A threonine at the start of a helix, with nonpolar side chains just beyond it, marks this binding site on an RNA polymerase sigma-70 factor from Muribaculaceae.

The target sequence, possibly one domain of the protein, is: MQENPKESSDVQLLERVHKGDSGALGLLYIRYSARVYDLALHFSGNEKEAEDITQNVFSRLWERRELLTNICSLKAYLFRMTRNEILTLFRHRKVERGYARQQMEKEPQHAPDSSMKVTTTELVEMIDIAIERMPELRKRIFMMSRYDEMTYAEIARHLDISPRTVQYHIGKALNELRKLMDVMVLFV

The starting design, a 65-residue minibinder, is: MTPEEREAVRRLEELQPLKRQLGEAVLVHVAGGGSPALREEAERLQREVDRARDEFERALRAANA

The two are predicted to dock like this:
Amino acid sequence: MQENPKESSDVQLLERVHKGDSGALGLLYIRYSARVYDLALHFSGNEKEAEDITQNVFSRLWERRELLTNICSLKAYLFRMTRNEILTLFRHRKVERGYARQQMEKEPQHAPDSSMKVTTTELVEMIDIAIERMPELRKRIFMMSRYDEMTYAEIARHLDISPRTVQYHIGKALNELRKLMDVMVLFV
Amino acid sequence: MTPEEREAVRRLEELQPLKRQLGEAVLVHVAGGGSPALREEAERLQREVDRARDEFERALRAANA
């Protein structure tokens, strides 16, 4: 989509959405849905789930339209809503895997705070979530390198695998995290 | 293009490399075990990105005036 200097700003569109203008929501969807989808897809690994998360984010934006006059950064608001949907998806997956009968108390997440831009802390938190979701061997190798400060040779000996296999998994981990970061900076 | 539109384009061209640098700095911080020095560099770059984005948005509003 070509940048047009006369296009309505996020603030102008949010004011229209606040007043019940669904056409303005449609324009925000066109502007931002691909970013939301790409972030959701990275974590879900599933196009249908990423589509569902995207629809939920924009439905929630509409449902909470009375709050939109206080939004400092729409990109940050969308980032946080998408993160919350991703975390909800992961909780749902745990229930489906047979943890359903033991309900952990979790306070419902309130609507995201709209007063701040995306912070380095939030970016790091998403990277940490991505690391937690890696295949078990890759996660172990990455964590040993990152937190235990082990050399590739030390990791290889500890896990009884080749140093080349260790290097491969580190490289795949970093490539995956770089792709995630490329998506997340679109919200900054 | 008007001068205001030209300025907005220039600001956008300055902003995009800073976003890439921020992304690299965050990854370096995570890969480096979360050292405070690497975290401080990522936060410095985030402030640069925030400033550059604010300047771009200001220029864009001026082009739309």

Every structure and outcome here is computed, and none has been confirmed by experiment. Each candidate makes one swap in the parent, the best design so far, and replaces it only by doing better.

What does Asp50Glu do to the interaction with the target? It is predicted to loosen it. Asp50, on the binder's second helix, rests against target Lys117, while the longer glutamate only grazes it. The charge is unchanged, so fit may be the problem. A new contact between binder Ala31 and target Arg146 does not compensate, and Asp50 stays.

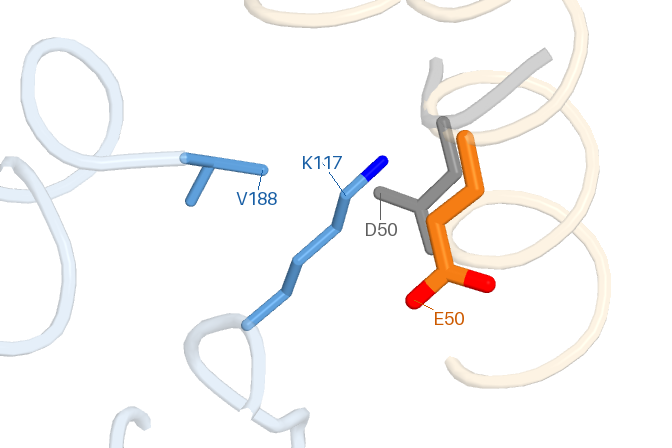
Asp50Glu is shown with target Lys117 and Val188, with the old side chain in gray, the new one in orange and target residues in blue. Only one of the repeated predictions is pictured each time, with dashes for its possible hydrogen bonds; the text follows the consensus of the predictions, so the two can differ.

Does Leu27Arg leave binding intact? No, it severely impairs predicted binding. Leu27, on the binder's first helix, nestles against target Leu177, Arg178 and Met181. The candidate cannot be placed reliably on the target, so its contacts are unknown. A positive charge probably suits neither the nonpolar patch nor the arginine within it, and the swap is dropped.

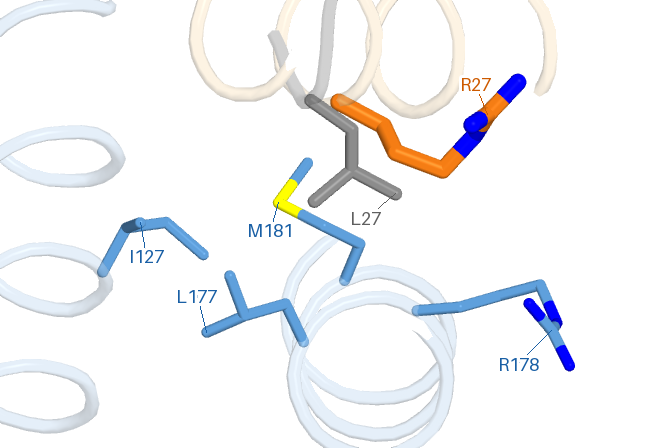
Leu27Arg is shown with target Ile127, Leu177, Arg178 and Met181.

If Arg39Pro went into the binder, would the complex be more or less stable? Less stable, by prediction. Arg39, on the second helix, lies against target Thr120 and hydrogen-bonds to Thr121. Proline makes no lasting contact, and binder Glu43 also loses touch with target Thr120. These losses likely explain the decline, and Arg39 stays.

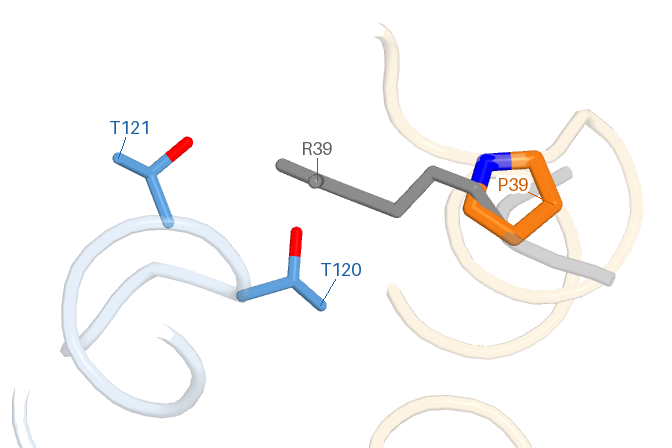
Arg39Pro is shown with target Thr120 and Thr121.

How does Leu22Phe affect the interaction? It tightens the modelled interaction. From the first helix, Leu22 only brushes target Leu123 and Val188, whereas phenylalanine settles against both. The larger ring seems to fill nonpolar space that leucine leaves open. Although binder Gln46 loses its hydrogen bond to the backbone of target Val118, this candidate becomes the parent.

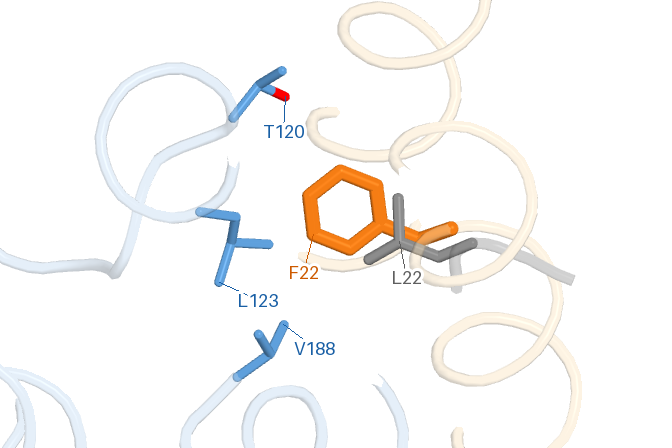
Leu22Phe is shown with target Thr120, Leu123 and Val188.

Is binding preserved with Leu27Gln? No, it is predicted to suffer greatly. Glutamine still leans on target Arg178 and adds a hydrogen bond to the backbone of Leu174, but gives up Leu177. Binder Lys19 also gains contact with target Val188, to no avail. As with arginine, a polar group appears to be a poor substitute for leucine's nonpolar packing, so Leu27 stays.

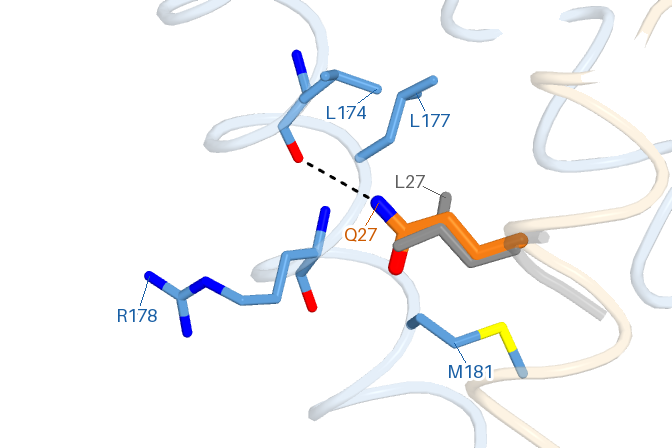
Leu27Gln is shown with target Leu174, Leu177, Arg178 and Met181.

Would Asp50Arg make the complex more or less stable? Much less stable, as computed. Arginine still lies against target Lys117, but binder Asp54 loses its salt bridge to that lysine, while binder Gln46 regains its bond to the backbone of target Val118. Added positive charge is probably unwelcome here. Since glutamate also does worse, aspartate may suit through both length and charge, and it stays.

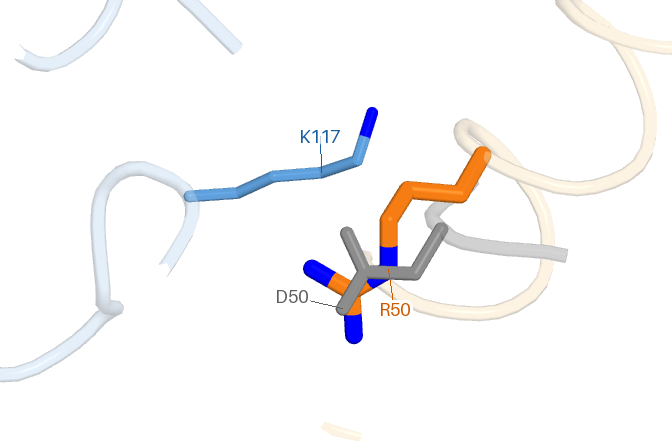
Asp50Arg is shown with target Lys117.

What does Ala31Tyr do to the interaction? Nothing notable; the predicted interaction holds. The backbone of Ala31, on the first helix, hydrogen-bonds to target Arg146. Tyrosine trades that bond for packing against target Phe142 and Leu174. Gain and loss may cancel, and the parent is unchanged.

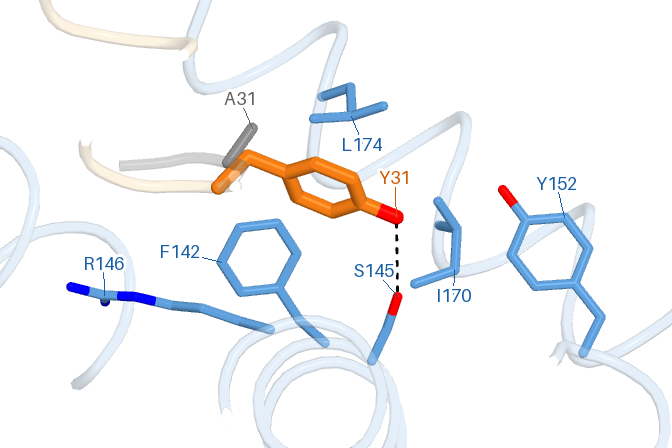
Ala31Tyr is shown with target residues including Phe142, Arg146 and Leu174.

Does Glu24Ala leave binding intact? No, it impairs modelled binding. In this parent, Glu24 on the first helix only skims target Arg178, and alanine has no consistent contact. So faint a touch hardly explains the result, but a negative charge may attract the arginine even from a distance. Glu24 stays.

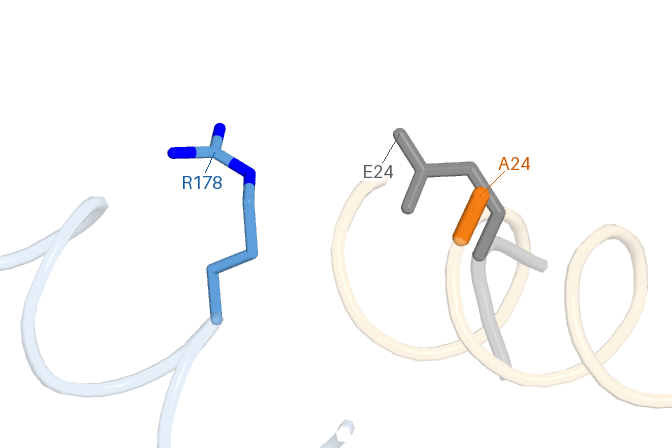
Glu24Ala is shown with target Arg178.

With Val26Pro in the binder, is the complex more or less stable? It is predicted to be far less stable. Binder Val26 sits against target Leu123 and Met181, and the candidate has no dependable bound arrangement. Proline lacks the backbone hydrogen that a helix uses for bonding, so it may distort the first helix as well as remove valine's packing. The swap is dropped.

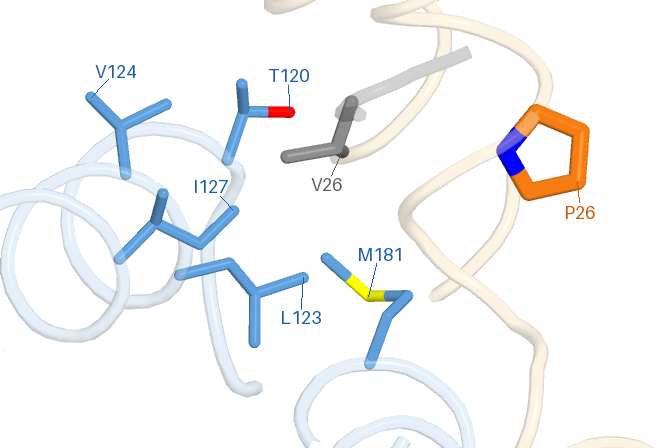
Val26Pro is laid onto the parent's pose, with target Thr120, Leu123, Val124, Ile127 and Met181.

How does Arg39Asn affect the interaction? It loosens the predicted interaction sharply. The binder arginine's contacts with target Thr120 and Thr121 vanish, as does that of binder Glu43 with Thr120, although binder Gln46 recovers its bond to the backbone of target Val118. Asparagine can form hydrogen bonds but is probably too short to reach. Arg39 stays.

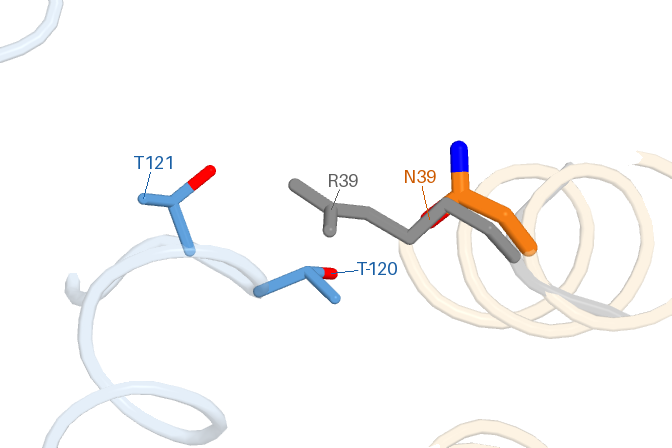
Arg39Asn is shown with target Thr120 and Thr121.

Is binding preserved with Asn64Asp? Yes, predicted binding is essentially untouched. Asn64, at the end of the second helix, lightly touches target Pro5, Lys6 and Glu7, and aspartate grazes only Pro5. Such marginal contacts probably contribute little, and the parent is kept.

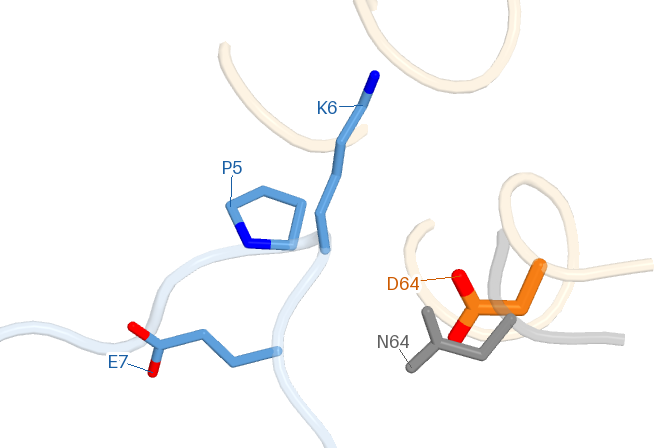
Asn64Asp is shown with target Pro5, Lys6 and Glu7.

If Leu60Tyr went into the binder, would the complex be more or less stable? About equally stable, as modelled. On the second helix, tyrosine keeps leucine's contact with target Pro5 and adds a hydrogen bond to the backbone of target Glu7, while binder Phe56 parts from target Glu3. This end of the target may be too flexible to reward an extra bond. Leu60 stays.

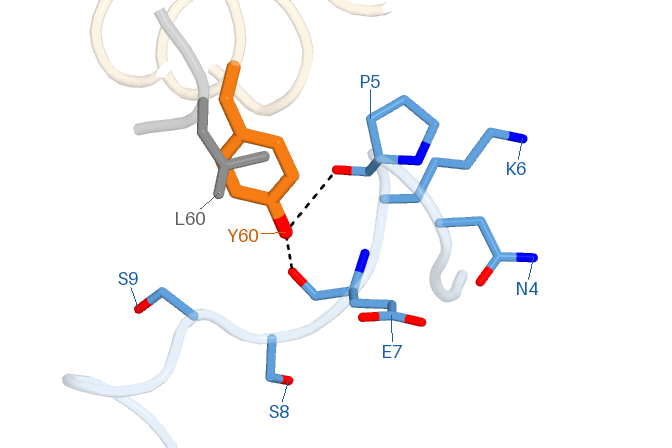
Leu60Tyr is shown with target residues Asn4 through Ser9.

What does Gln46Glu do to the interaction? It is predicted to tighten it. Both side chains, on the second helix, rest on target Thr119 and hydrogen-bond to the backbone and side chain of Thr120. Elsewhere, binder Phe56 shifts from target Glu3 to Met1, and binder Asn64 settles on target Pro5. The local contacts do not explain the gain, though a charged carboxylate may accept stronger hydrogen bonds than an amide. This candidate, which also carries Phe22, becomes the parent.

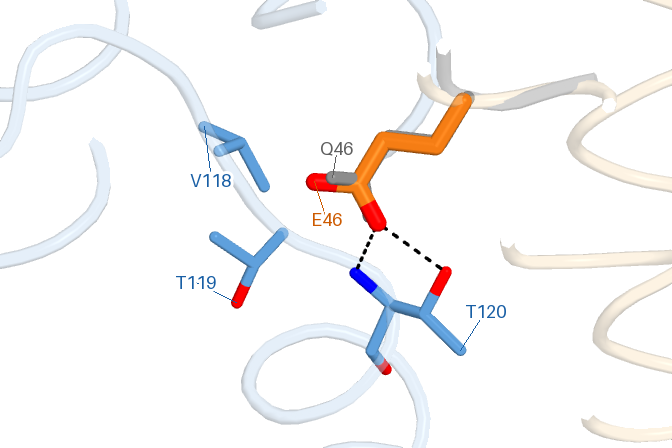
Gln46Glu is shown with target Val118, Thr119 and Thr120.

Does Gly33Met leave binding intact? No, it impairs computed binding. Gly33, in the binder's loop, scarcely reaches target Arg146 and Tyr147, while methionine presses against both and against Glu149. The added contacts do not account for the decline; perhaps the turn needs glycine's backbone freedom. Gly33 stays.

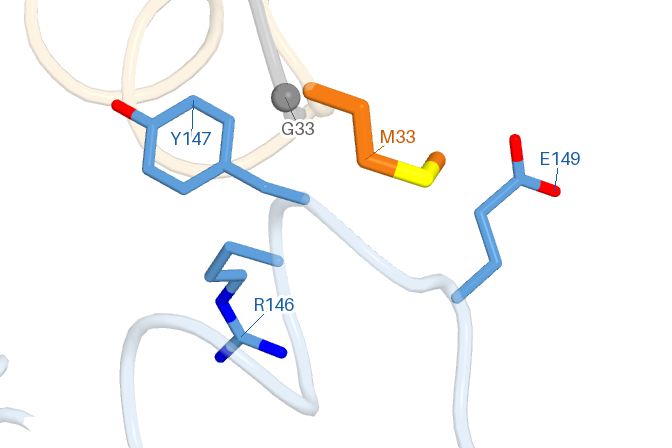
Gly33Met is shown with target Arg146, Tyr147 and Glu149.

Would Ala31Val make the complex more or less stable? Its predicted stability is about the same. Valine replaces the backbone hydrogen bond to target Arg146 with packing against Arg146 and Leu174, and binder Asn64 leaves target Pro5. As with tyrosine, the trade looks even, and Ala31 stays.

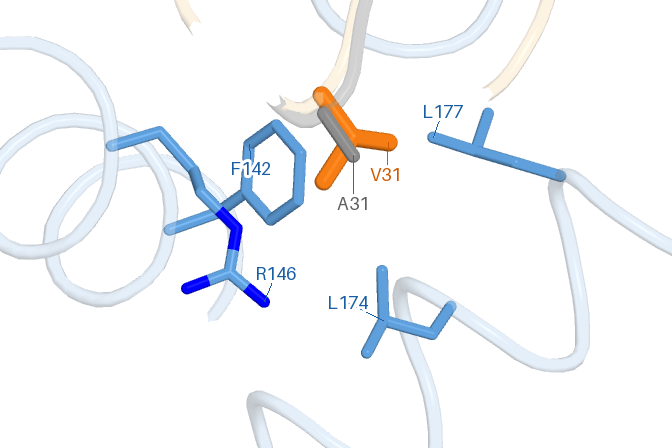
Ala31Val is shown with target Phe142, Arg146, Leu174 and Leu177.

How does Glu24Asp affect the interaction? Very little; the modelled interaction holds. In this parent, Glu24 forms a salt bridge with target Arg178, whereas aspartate has no lasting contact. Binder Phe56 and Asn64 also let go of target Met1 and Pro5. Since aspartate is tolerated and alanine is not, nearby negative charge may matter more than the bridge itself. The parent is kept.

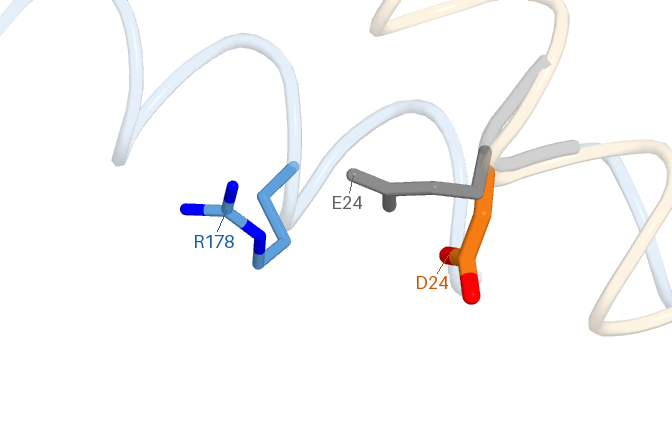
Glu24Asp is shown with target Arg178.

Is binding preserved with Arg39Ser? No, predicted binding is badly impaired. Serine keeps none of arginine's hold on target Thr120 and Thr121, binder Glu43 again loses Thr120, and binder Phe56 loses target Met1. A short polar group seems unable to match arginine's reach, though the contacts do not show why proline costs less. Arg39 stays.

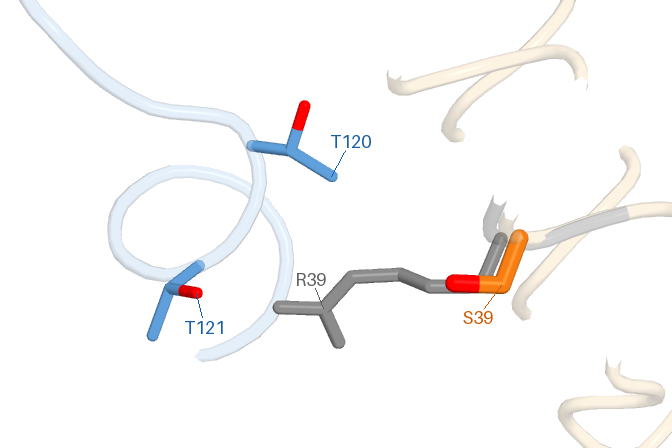
Arg39Ser is shown with target Thr120 and Thr121.

With Leu15Phe in the binder, is the complex more or less stable? About equally stable, by prediction. Leu15, on the first helix, lies against target Met1, while phenylalanine merely brushes target Val188. Binder Lys19 loses its hydrogen bond to that valine's backbone, and binder Phe56 and Asn64 lose target Met1 and Pro5. These contacts with the target's chain ends appear dispensable, and the parent is kept.

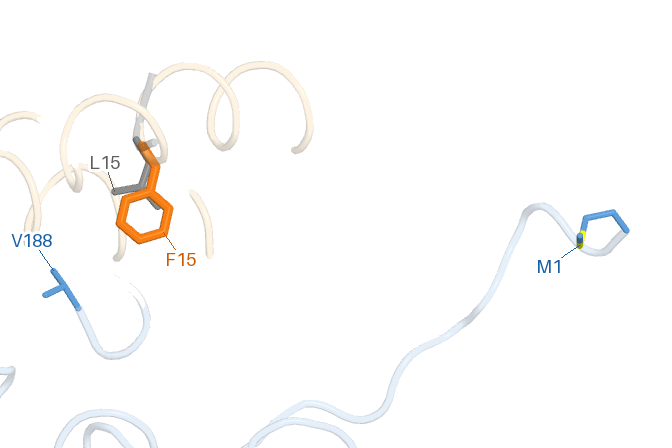
Leu15Phe is shown with target Met1 and Val188.

The best design carries Leu22Phe and Gln46Glu, has a confidently modelled interface, and is predicted to bind far better than the start: MTPEEREAVRRLEELQPLKRQFGEAVLVHVAGGGSPALREEAERLEREVDRARDEFERALRAANA

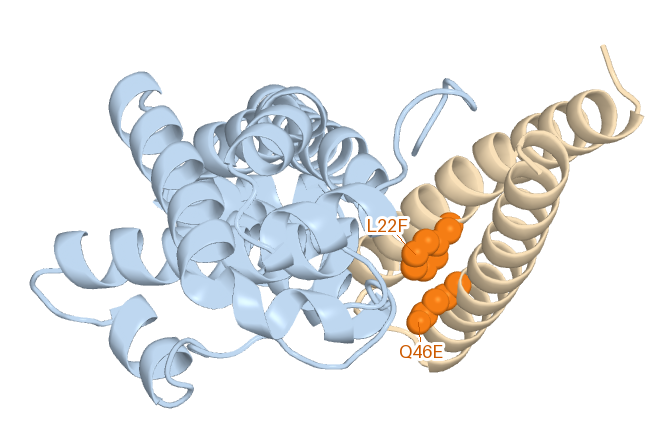
The final complex is shown with the target in pale blue, the binder in pale orange, and the Leu22Phe and Gln46Glu side chains as orange spheres.

The predictions favor a binder whose first helix presents a nonpolar face: an aromatic ring at position 22 against target Thr120, Leu123 and Val188, valine at 26 against target Leu123 and Met181, and leucine at 27 against target Leu177 and Arg178. Binder Val30 extends this face to target Val124 and Ile127, though no swap tests it. On the second helix, they favor polar partners for the target's run of threonines, Thr119 to Thr121: a long arginine at 39 and a glutamate at 46. They also prefer aspartate at binder position 50, an acidic residue at 24 and glycine at 33.

The changes to avoid, by these predictions, are polar or charged side chains at binder position 27, proline at 26, shorter residues at 39, longer or positive ones at 50, loss of the charge at 24 and bulk at 33. The swaps tried at 15, 31, 60 and 64 rearrange contacts with little effect on predicted binding.